Side-chain changes in a minibinder against an MqsA family antitoxin

The site on this type II toxin-antitoxin system MqsA family antitoxin posed a problem of mixed chemistry. Leucine, valine and alanine side chains from a helix, neighbouring strands and loops lay among many charged groups, so a binder had to cover nonpolar surface while leaving those charges paired or solvated.

Target sequence: MKCVICKNGETKPGRATVTLERQETTLVIKNVPAEVCANCGEEYVDEKAASRLLKTAEEVAQRGVQVDVRSYEAA

Starting 71-residue minibinder: SESKEKMEKAFKELLKIAAKFAKGTSEEAKELLEEAKEFLKEAKENGLSEEDFREKMKFFTTKILKILKRN

This is the structural model for those sequences.
Amino acid sequence: MKCVICKNGETKPGRATVTLERQETTLVIKNVPAEVCANCGEEYVDEKAASRLLKTAEEVAQRGVQVDVRSYEAA
Amino acid sequence: SESKEKMEKAFKELLKIAAKFAKGTSEEAKELLEEAKEFLKEAKENGLSEEDFREKMKFFTTKILKILKRN
């Protein structure tokens, strides 16, 4: 796929670490499936994965957790 | 087709969750979510190709996550 951010590279299958922050809550999710631009390194997560990440972040925030680090596959 | 419909459903779920997550204050997030909703409406009405639909969804998904990372 052509990178939609730098518009100079193509993306390849890979993994990414996604960090979501809201005020006092930090969620880090490792090993997220992503396409990574070979030129600029931009990481693209599909709609299903993005929804799952956001659902996880909301659940963690509802529990009042300040920092949570986990693997995408362990969820 | 069915593949496109599944992608549309997944994108709608993303927008719904993103709206809850962005509750409050970011005008940039609100504008981006409205643009994503308009895109989805136009794609459904105008029959956008599957390839163009994927490209636009990747664009919106990436921008939504970036805005929420900054929040």
């Amino acid at each position: 796929m052509k990178c939609v951010i730098c518009k100079n590279g193509e993306t390849k299958p890979g993994r990414a670490t996604v960090t979501l922050e809201r005020q006092e809550t930090t969620l880090v999710i490792k090993n997220v499936p992503a396409e990574v631009c070979a030129n600029c390194g931009e990481e693209y997560v599909d709609e299903k994965a993005a929804s799952r990440l956001l659902k996880t972040a909301e659940e963690v925030a509802q529990r009042g957790v300040q920092v949570d680090v986990r693997s995408y596959e362990a969820a | 087709s069915e593949s496109k419909e599944k992608m549309e459903k997944a994108f709608k779920e993303l927008l719904k969750i993103a709206a809850k997550f962005a509750k409050g204050t970011s005008e940039e997030a609100k504008e981006l979510l409205e643009e994503a909703k308009e895109f989805l409406k136009e794609a459904k009405e105008n029959g956008l190709s599957e390839e163009d639909f994927r490209e636009k969804m990747k664009f919106f998904t990436t921008k939504i996550l970036k805005i929420l990372k900054r929040n």

The binder met the site with helices 1 and 3. On helix 1, F11, L14, I17 and F21 followed the target helix from E47 to A57, while helix 3 reached across to the target's strands and N-terminal loop. Below, target residues are marked as such, and all others belong to the binder. All structures and effects on binding came from a structure prediction model and were plausible estimates, not measurements.

Round 1. N71Q was predicted to be neutral, and the starting design was retained. The terminal asparagine had only grazed target E21, R22 and Q23, and the slightly longer glutamine remained just as peripheral, brushing the first two.

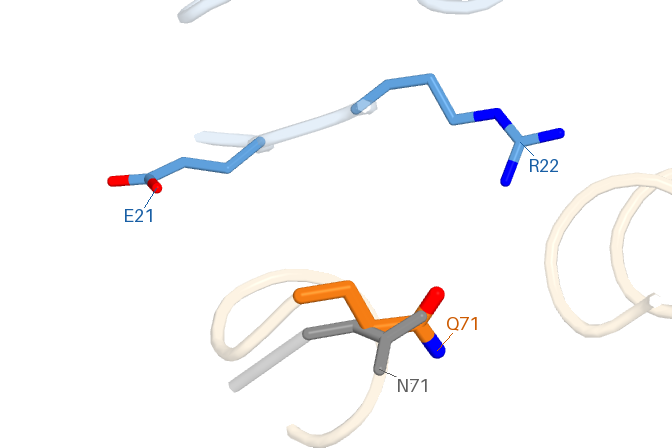
N71Q beside target E21 and R22, with the old side chain gray, the new one orange and target residues blue. These views use one predicted model apiece and draw its polar contacts as dashes; the text follows the consensus of the predictions, so the two can differ.

Round 2. F11E was predicted to weaken binding greatly and was discarded. F11 had rested against target E47, whereas the variant could not be placed reliably. Exchanging an aromatic ring for a carboxylate probably both removed packing surface and set like charges side by side.

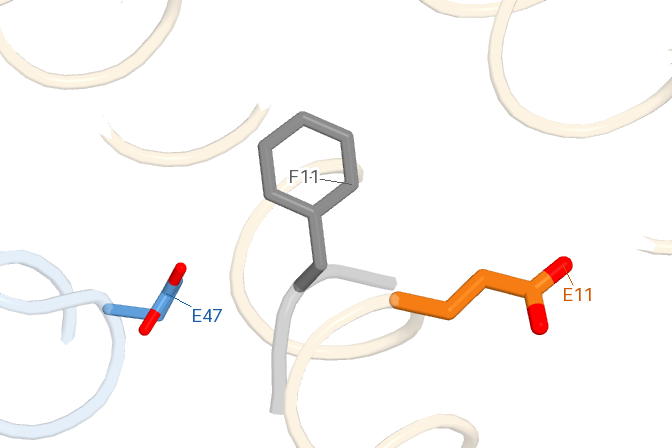
F11E and target E47, with the variant laid onto the earlier design's pose.

Round 3. Together, L14A and E55R left predicted binding about the same and were not kept. L14 had packed against target E47 and A50, with a backbone hydrogen bond to target S51, while alanine met only the serine. On helix 3, R55 lay against target M1 and V4, where glutamate had just skimmed the valine. Gains there may have offset the smaller side chain at 14.

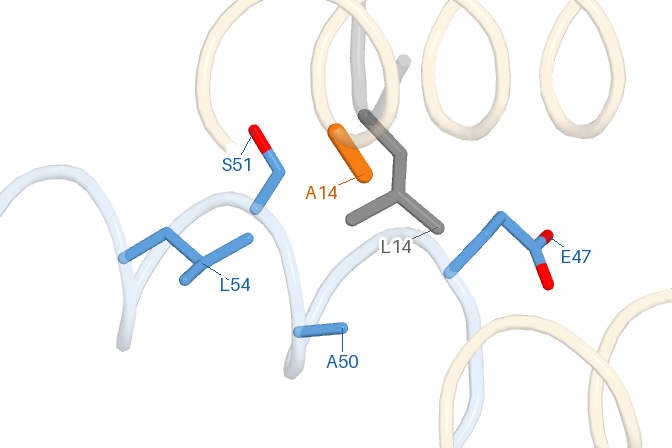
L14A with target E47, A50, S51 and L54.

Round 4. L14Q was predicted to be deleterious and was rejected. No dependable binding geometry emerged to compare with leucine's packing against target E47 and A50. Glutamine is similar in size, so the likely cost was a polar amide beside the methyl group of target A50.

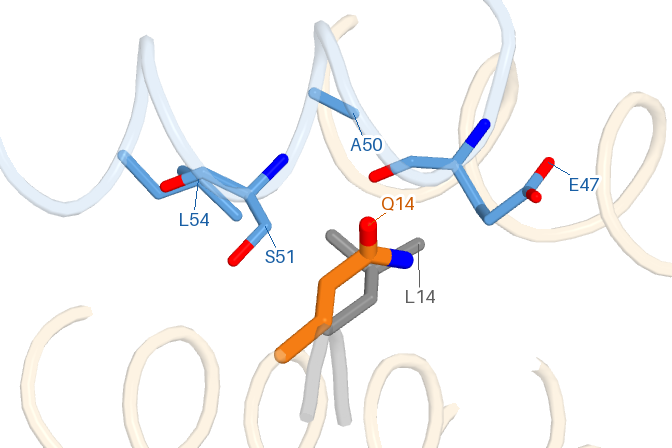
L14Q with target E47, A50, S51 and L54.

Round 5. The pair A10G and A22L was neutral in the prediction, leaving the starting design in place. Position 10 stayed at the fringe of the target helix, and neither residue at 22 made a lasting target contact. Elsewhere, L68 gained a main-chain hydrogen bond with target E21, while F11 lost its packing with target E47 and L14 its bond to target S51.

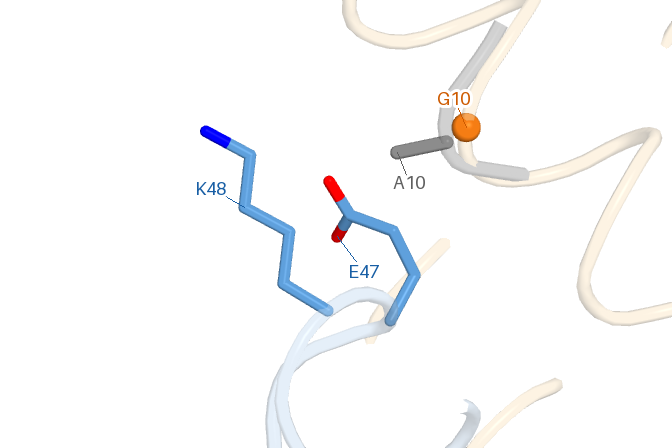
A10G near target E47 and K48.

Round 6. K20Y with L68D was predicted to weaken binding and was dropped. K20 had made no consistent target contact, but L68 had leaned on target L54, and the variant's placement was uncertain. A charge beside that leucine was a plausible cause, although the two mutations were not separated.

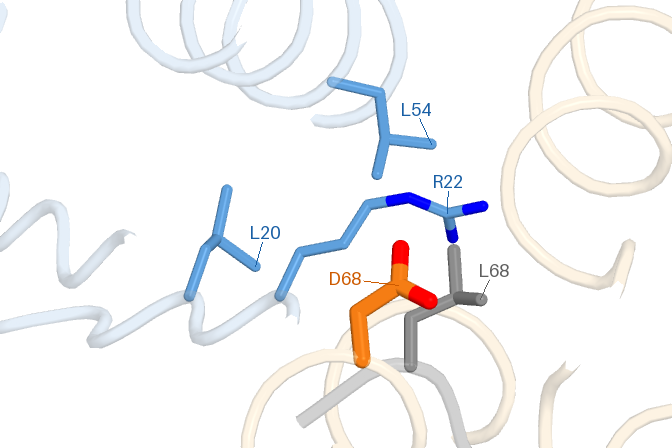
L68D with target L20, R22 and L54.

Round 7. L14F was predicted to strengthen binding greatly and became the best design so far. Whereas leucine had covered target E47 and A50, phenylalanine covered target A50 and L54, suggesting that the larger ring better filled the nonpolar face of this helix. Helix 3 also changed its contacts: T61 gained packing and a hydrogen bond with target E47, E55 settled against target V4, and L65 ceased to pack against target A50.

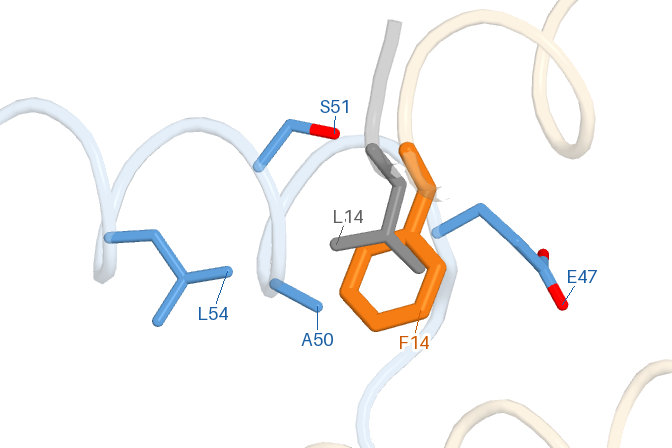
L14F with target E47, A50, S51 and L54.

Round 8. Added to the F14 design, K23E and N71E were predicted to be deleterious and were not retained. Loop position 23 lost a glancing contact with target R22, and position 71, previously free of the target, came to brush target E21. Repulsion between those glutamates was possible, but such faint contacts explained little.

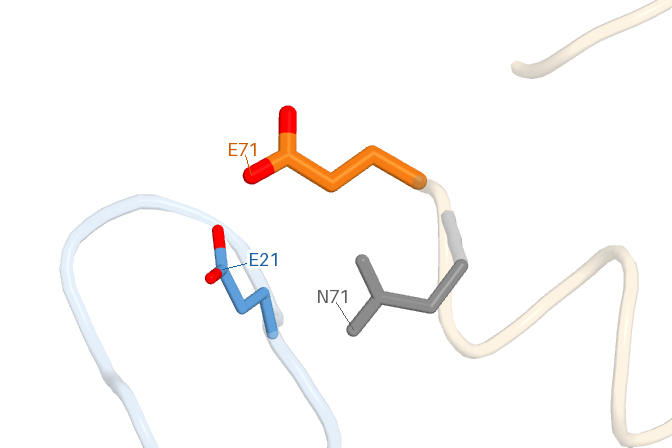
N71E near target E21, with the old binder laid onto the new pose.

Round 9. E13Q and L65H brought a large predicted loss of binding and were discarded. E13 had only skirted target S51 and K55, whereas L65 had nestled against target V45 and L54. The variant had no well-defined position on the target. A polar imidazole in that hydrophobic patch seemed the likelier cause, though neither mutation was tried alone.

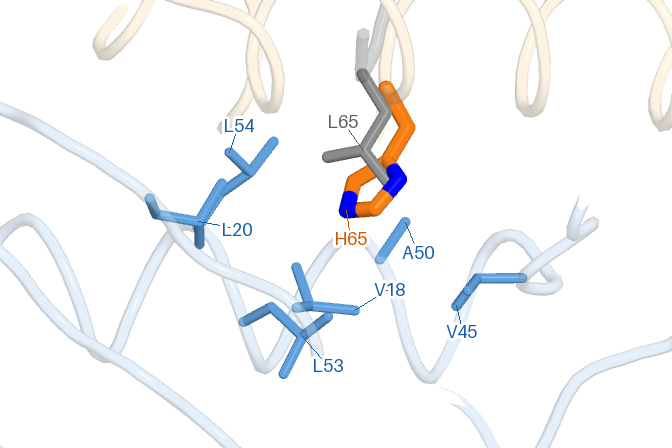
L65H among target V18, L20, V45, A50, L53 and L54.

Round 10. N71D was predicted to weaken binding and was set aside. Asparagine had held no stable target contact, while aspartate lightly touched target E21. Together with round 8, this suggested that an acidic side chain was poorly suited to a position near that glutamate.

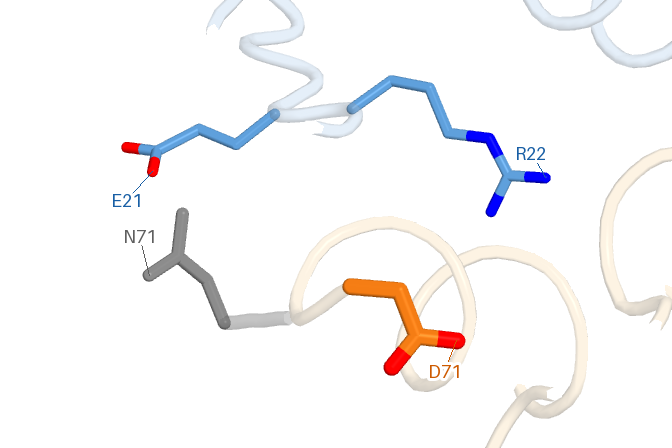
N71D near target E21 and R22, with the old binder laid onto the new pose.

Round 11. The prediction for A10R was deleterious, so alanine stayed. Arginine packed against target E47, which alanine had scarcely reached, and formed a salt bridge with it, while K58 paired with target E35. However, F11, F14 and E55 lost their packing with target E47, L54 and V4, respectively. The new ion pairs apparently did not repay that loss.

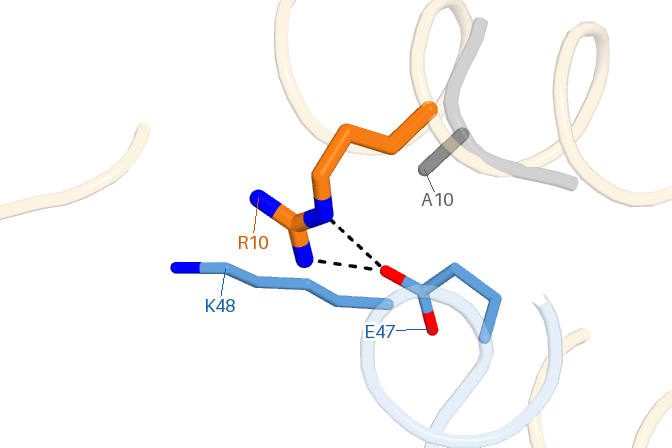
A10R near target E47 and K48.

Round 12. L65V combined with K69R was predicted to be strongly deleterious and was rejected. Valine gave up leucine's packing with target V45 and L54 and merely grazed target A50. R69 kept lysine's contact with target L20, lost that with target V18 and hydrogen-bonded to the target T19 backbone. T61 also lost its hydrogen bond to target E47. Reduced nonpolar contact at either mutated position could have contributed.

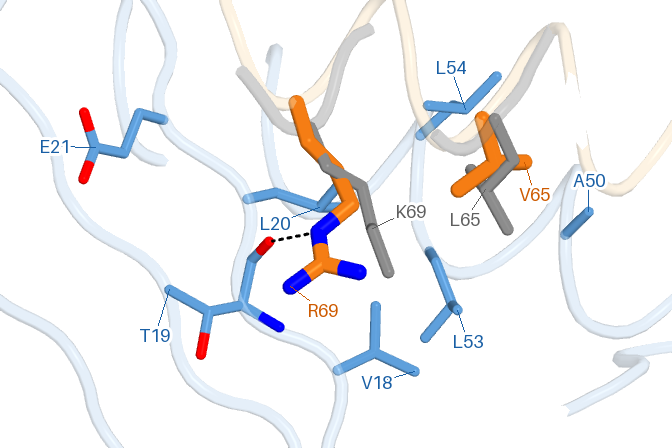
K69R and L65V with target V18, T19, L20, E21, A50, L53 and L54.

Round 13. Weaker binding was predicted for K66Y, which was not kept. Lysine had formed a salt bridge with target E42, and tyrosine found no steady partner. T62 also lost its packing with that glutamate, and T61 its hydrogen bond to target E47, suggesting that the ion pair helped seat helix 3.

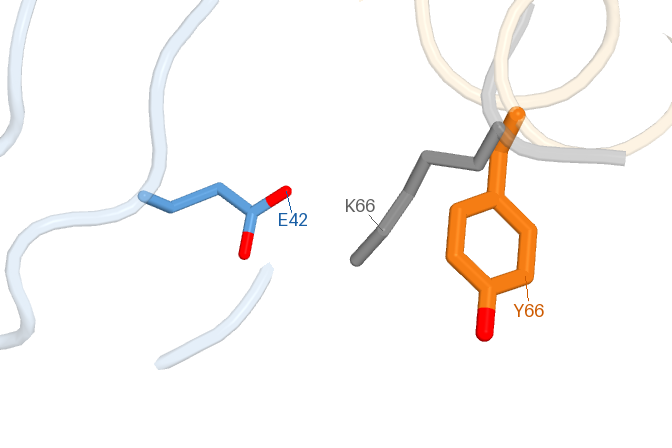
K66Y beside target E42.

Round 14. L65V alone was predicted to be deleterious, and leucine was retained. Packing with target V45 and L54 again gave way to a marginal contact with target A50. Valine was probably too short, and its branched β-carbon also suits helices less well. The milder loss than in round 12 implied that K69R had added to the damage there.

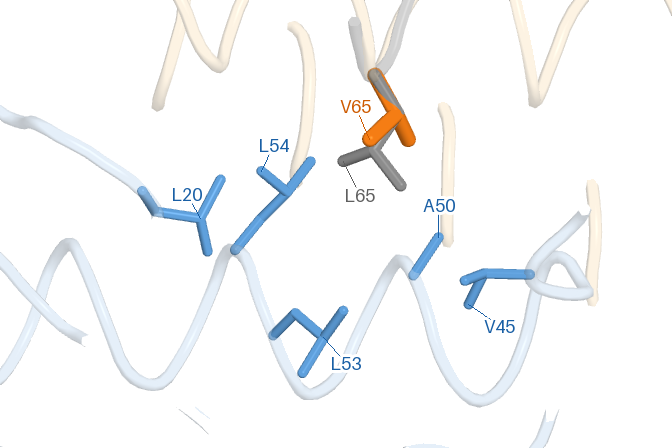
L65V among target L20, V45, A50, L53 and L54.

Round 15. F59Y and R70L together were predicted to weaken binding severely and were dropped. Tyrosine preserved the ring's packing with target V4 and I5, but R70's salt bridge with target E21 disappeared, as did T61's hydrogen bond to target E47. The lost ion pair, a hydroxyl beside nonpolar residues, or both could have been responsible.

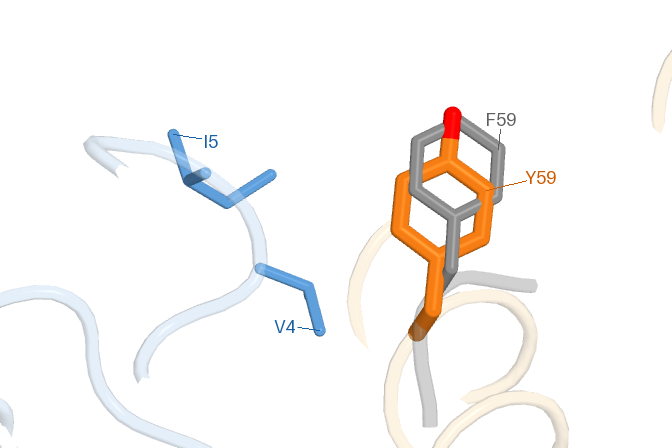
F59Y beside target V4 and I5.

Round 16. L65P was strongly deleterious in the prediction and was discarded. Without the leucine that had contacted target V45 and L54, no reliable complex was obtained. Proline offers less reach and lacks a backbone amide hydrogen, so it probably disturbed helix 3 as well.

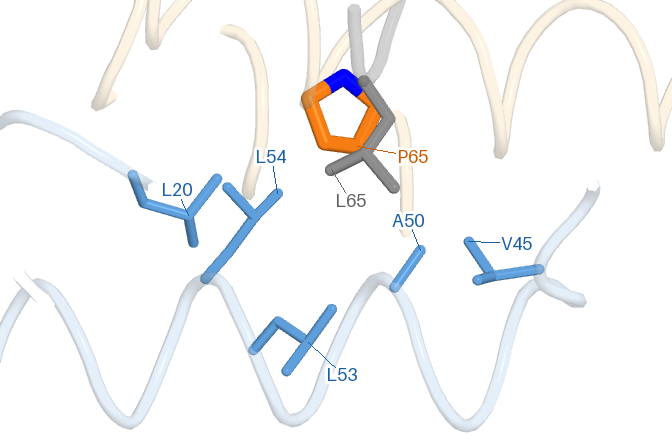
L65P among target L20, V45, A50, L53 and L54.

Round 17. R70V was predicted to weaken binding and was not adopted. Arginine's salt bridge with target E21 was lost, and valine made no persistent contact in its place. In this design, where the ion pair was formed, it appeared to be useful.

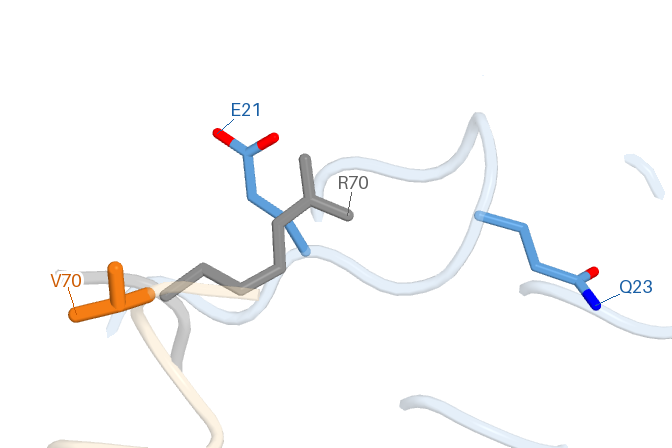
R70V near target E21 and Q23.

Round 18. T62S with N71Q was predicted to be beneficial, and both joined F14 in the best design so far. Serine kept threonine's packing with target Y44 and replaced packing against target E42 with a hydrogen bond. Position 71, previously unengaged, gained a main-chain hydrogen bond with target E21, although F11 lost its packing with target E47. N71Q had been neutral in round 1, but on a different background, so neither mutation could take sole credit.

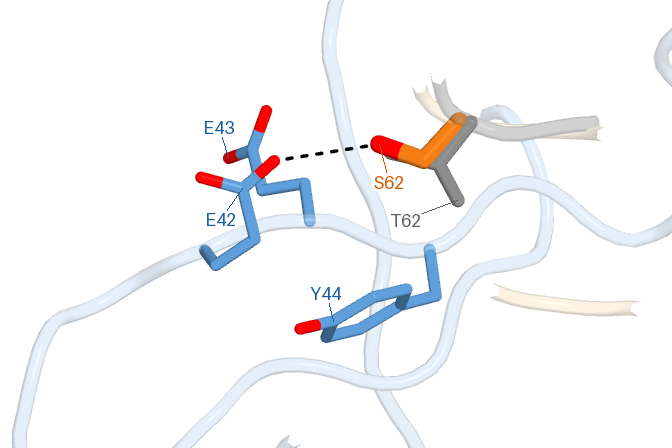
T62S with target E42, E43 and Y44.

Round 19. K69Q and R70N were predicted to strengthen binding further and were carried forward. Q69 retained packing with target V18 and bonded to the target T19 backbone, giving up lysine's contact with target L20 and main-chain bond with target E21. N70 had no steady partner, but R70 had by then only grazed target E21, so there was probably less to lose than in round 17. On helix 1, A10 and F11 gained packing with target K48 and E47, respectively, and E13 formed a salt bridge with target K55, while R54 and K58 lost some packing. The contributions of the two mutations were not resolved.

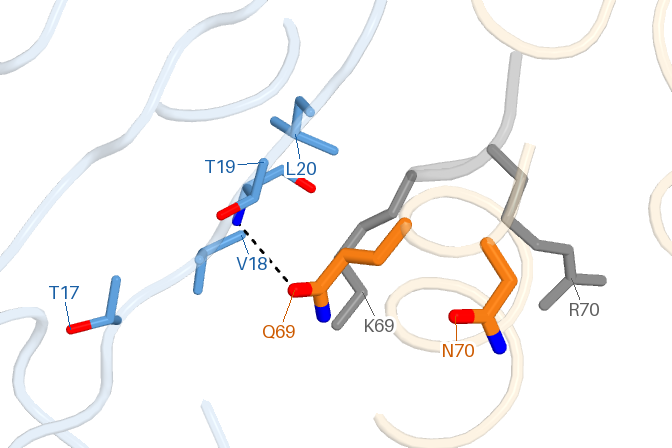
K69Q and R70N with target T17, V18, T19 and L20.

The best design overall carried L14F, T62S, K69Q, R70N and N71Q. Its interface was modelled with confidence, and its predicted binding was far stronger than that of the starting design.

Final sequence: SESKEKMEKAFKEFLKIAAKFAKGTSEEAKELLEEAKEFLKEAKENGLSEEDFREKMKFFTSKILKILQNQ

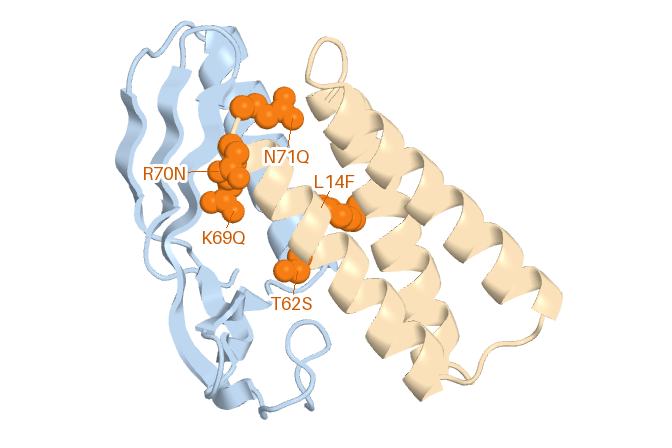
The final complex, with the target pale blue, the binder pale orange and side chains that differ from the start as orange spheres.

Overall, the predictions favored a hydrophobic centre with polar partners around it. The clearest preference was for phenylalanine at 14, over target A50 and L54, along with retaining F11 beside target E47 and a full-length leucine at 65 against target V45. I17, F21 and L68 also surrounded target L54, and F59 covered target I5, although none was varied alone. At the edge, the predictions favored lysine at 66 opposite target E42 and, as pairs, the uncharged polar residues S62 with Q71 and Q69 with N70, near the target's strands. They disfavored acids at 11 and 71 near target glutamates, a polar amide at 14, and short or helix-breaking residues at 65. They also disfavored removing a formed salt bridge at 66 or 70, or adding one at 10 at the expense of existing packing.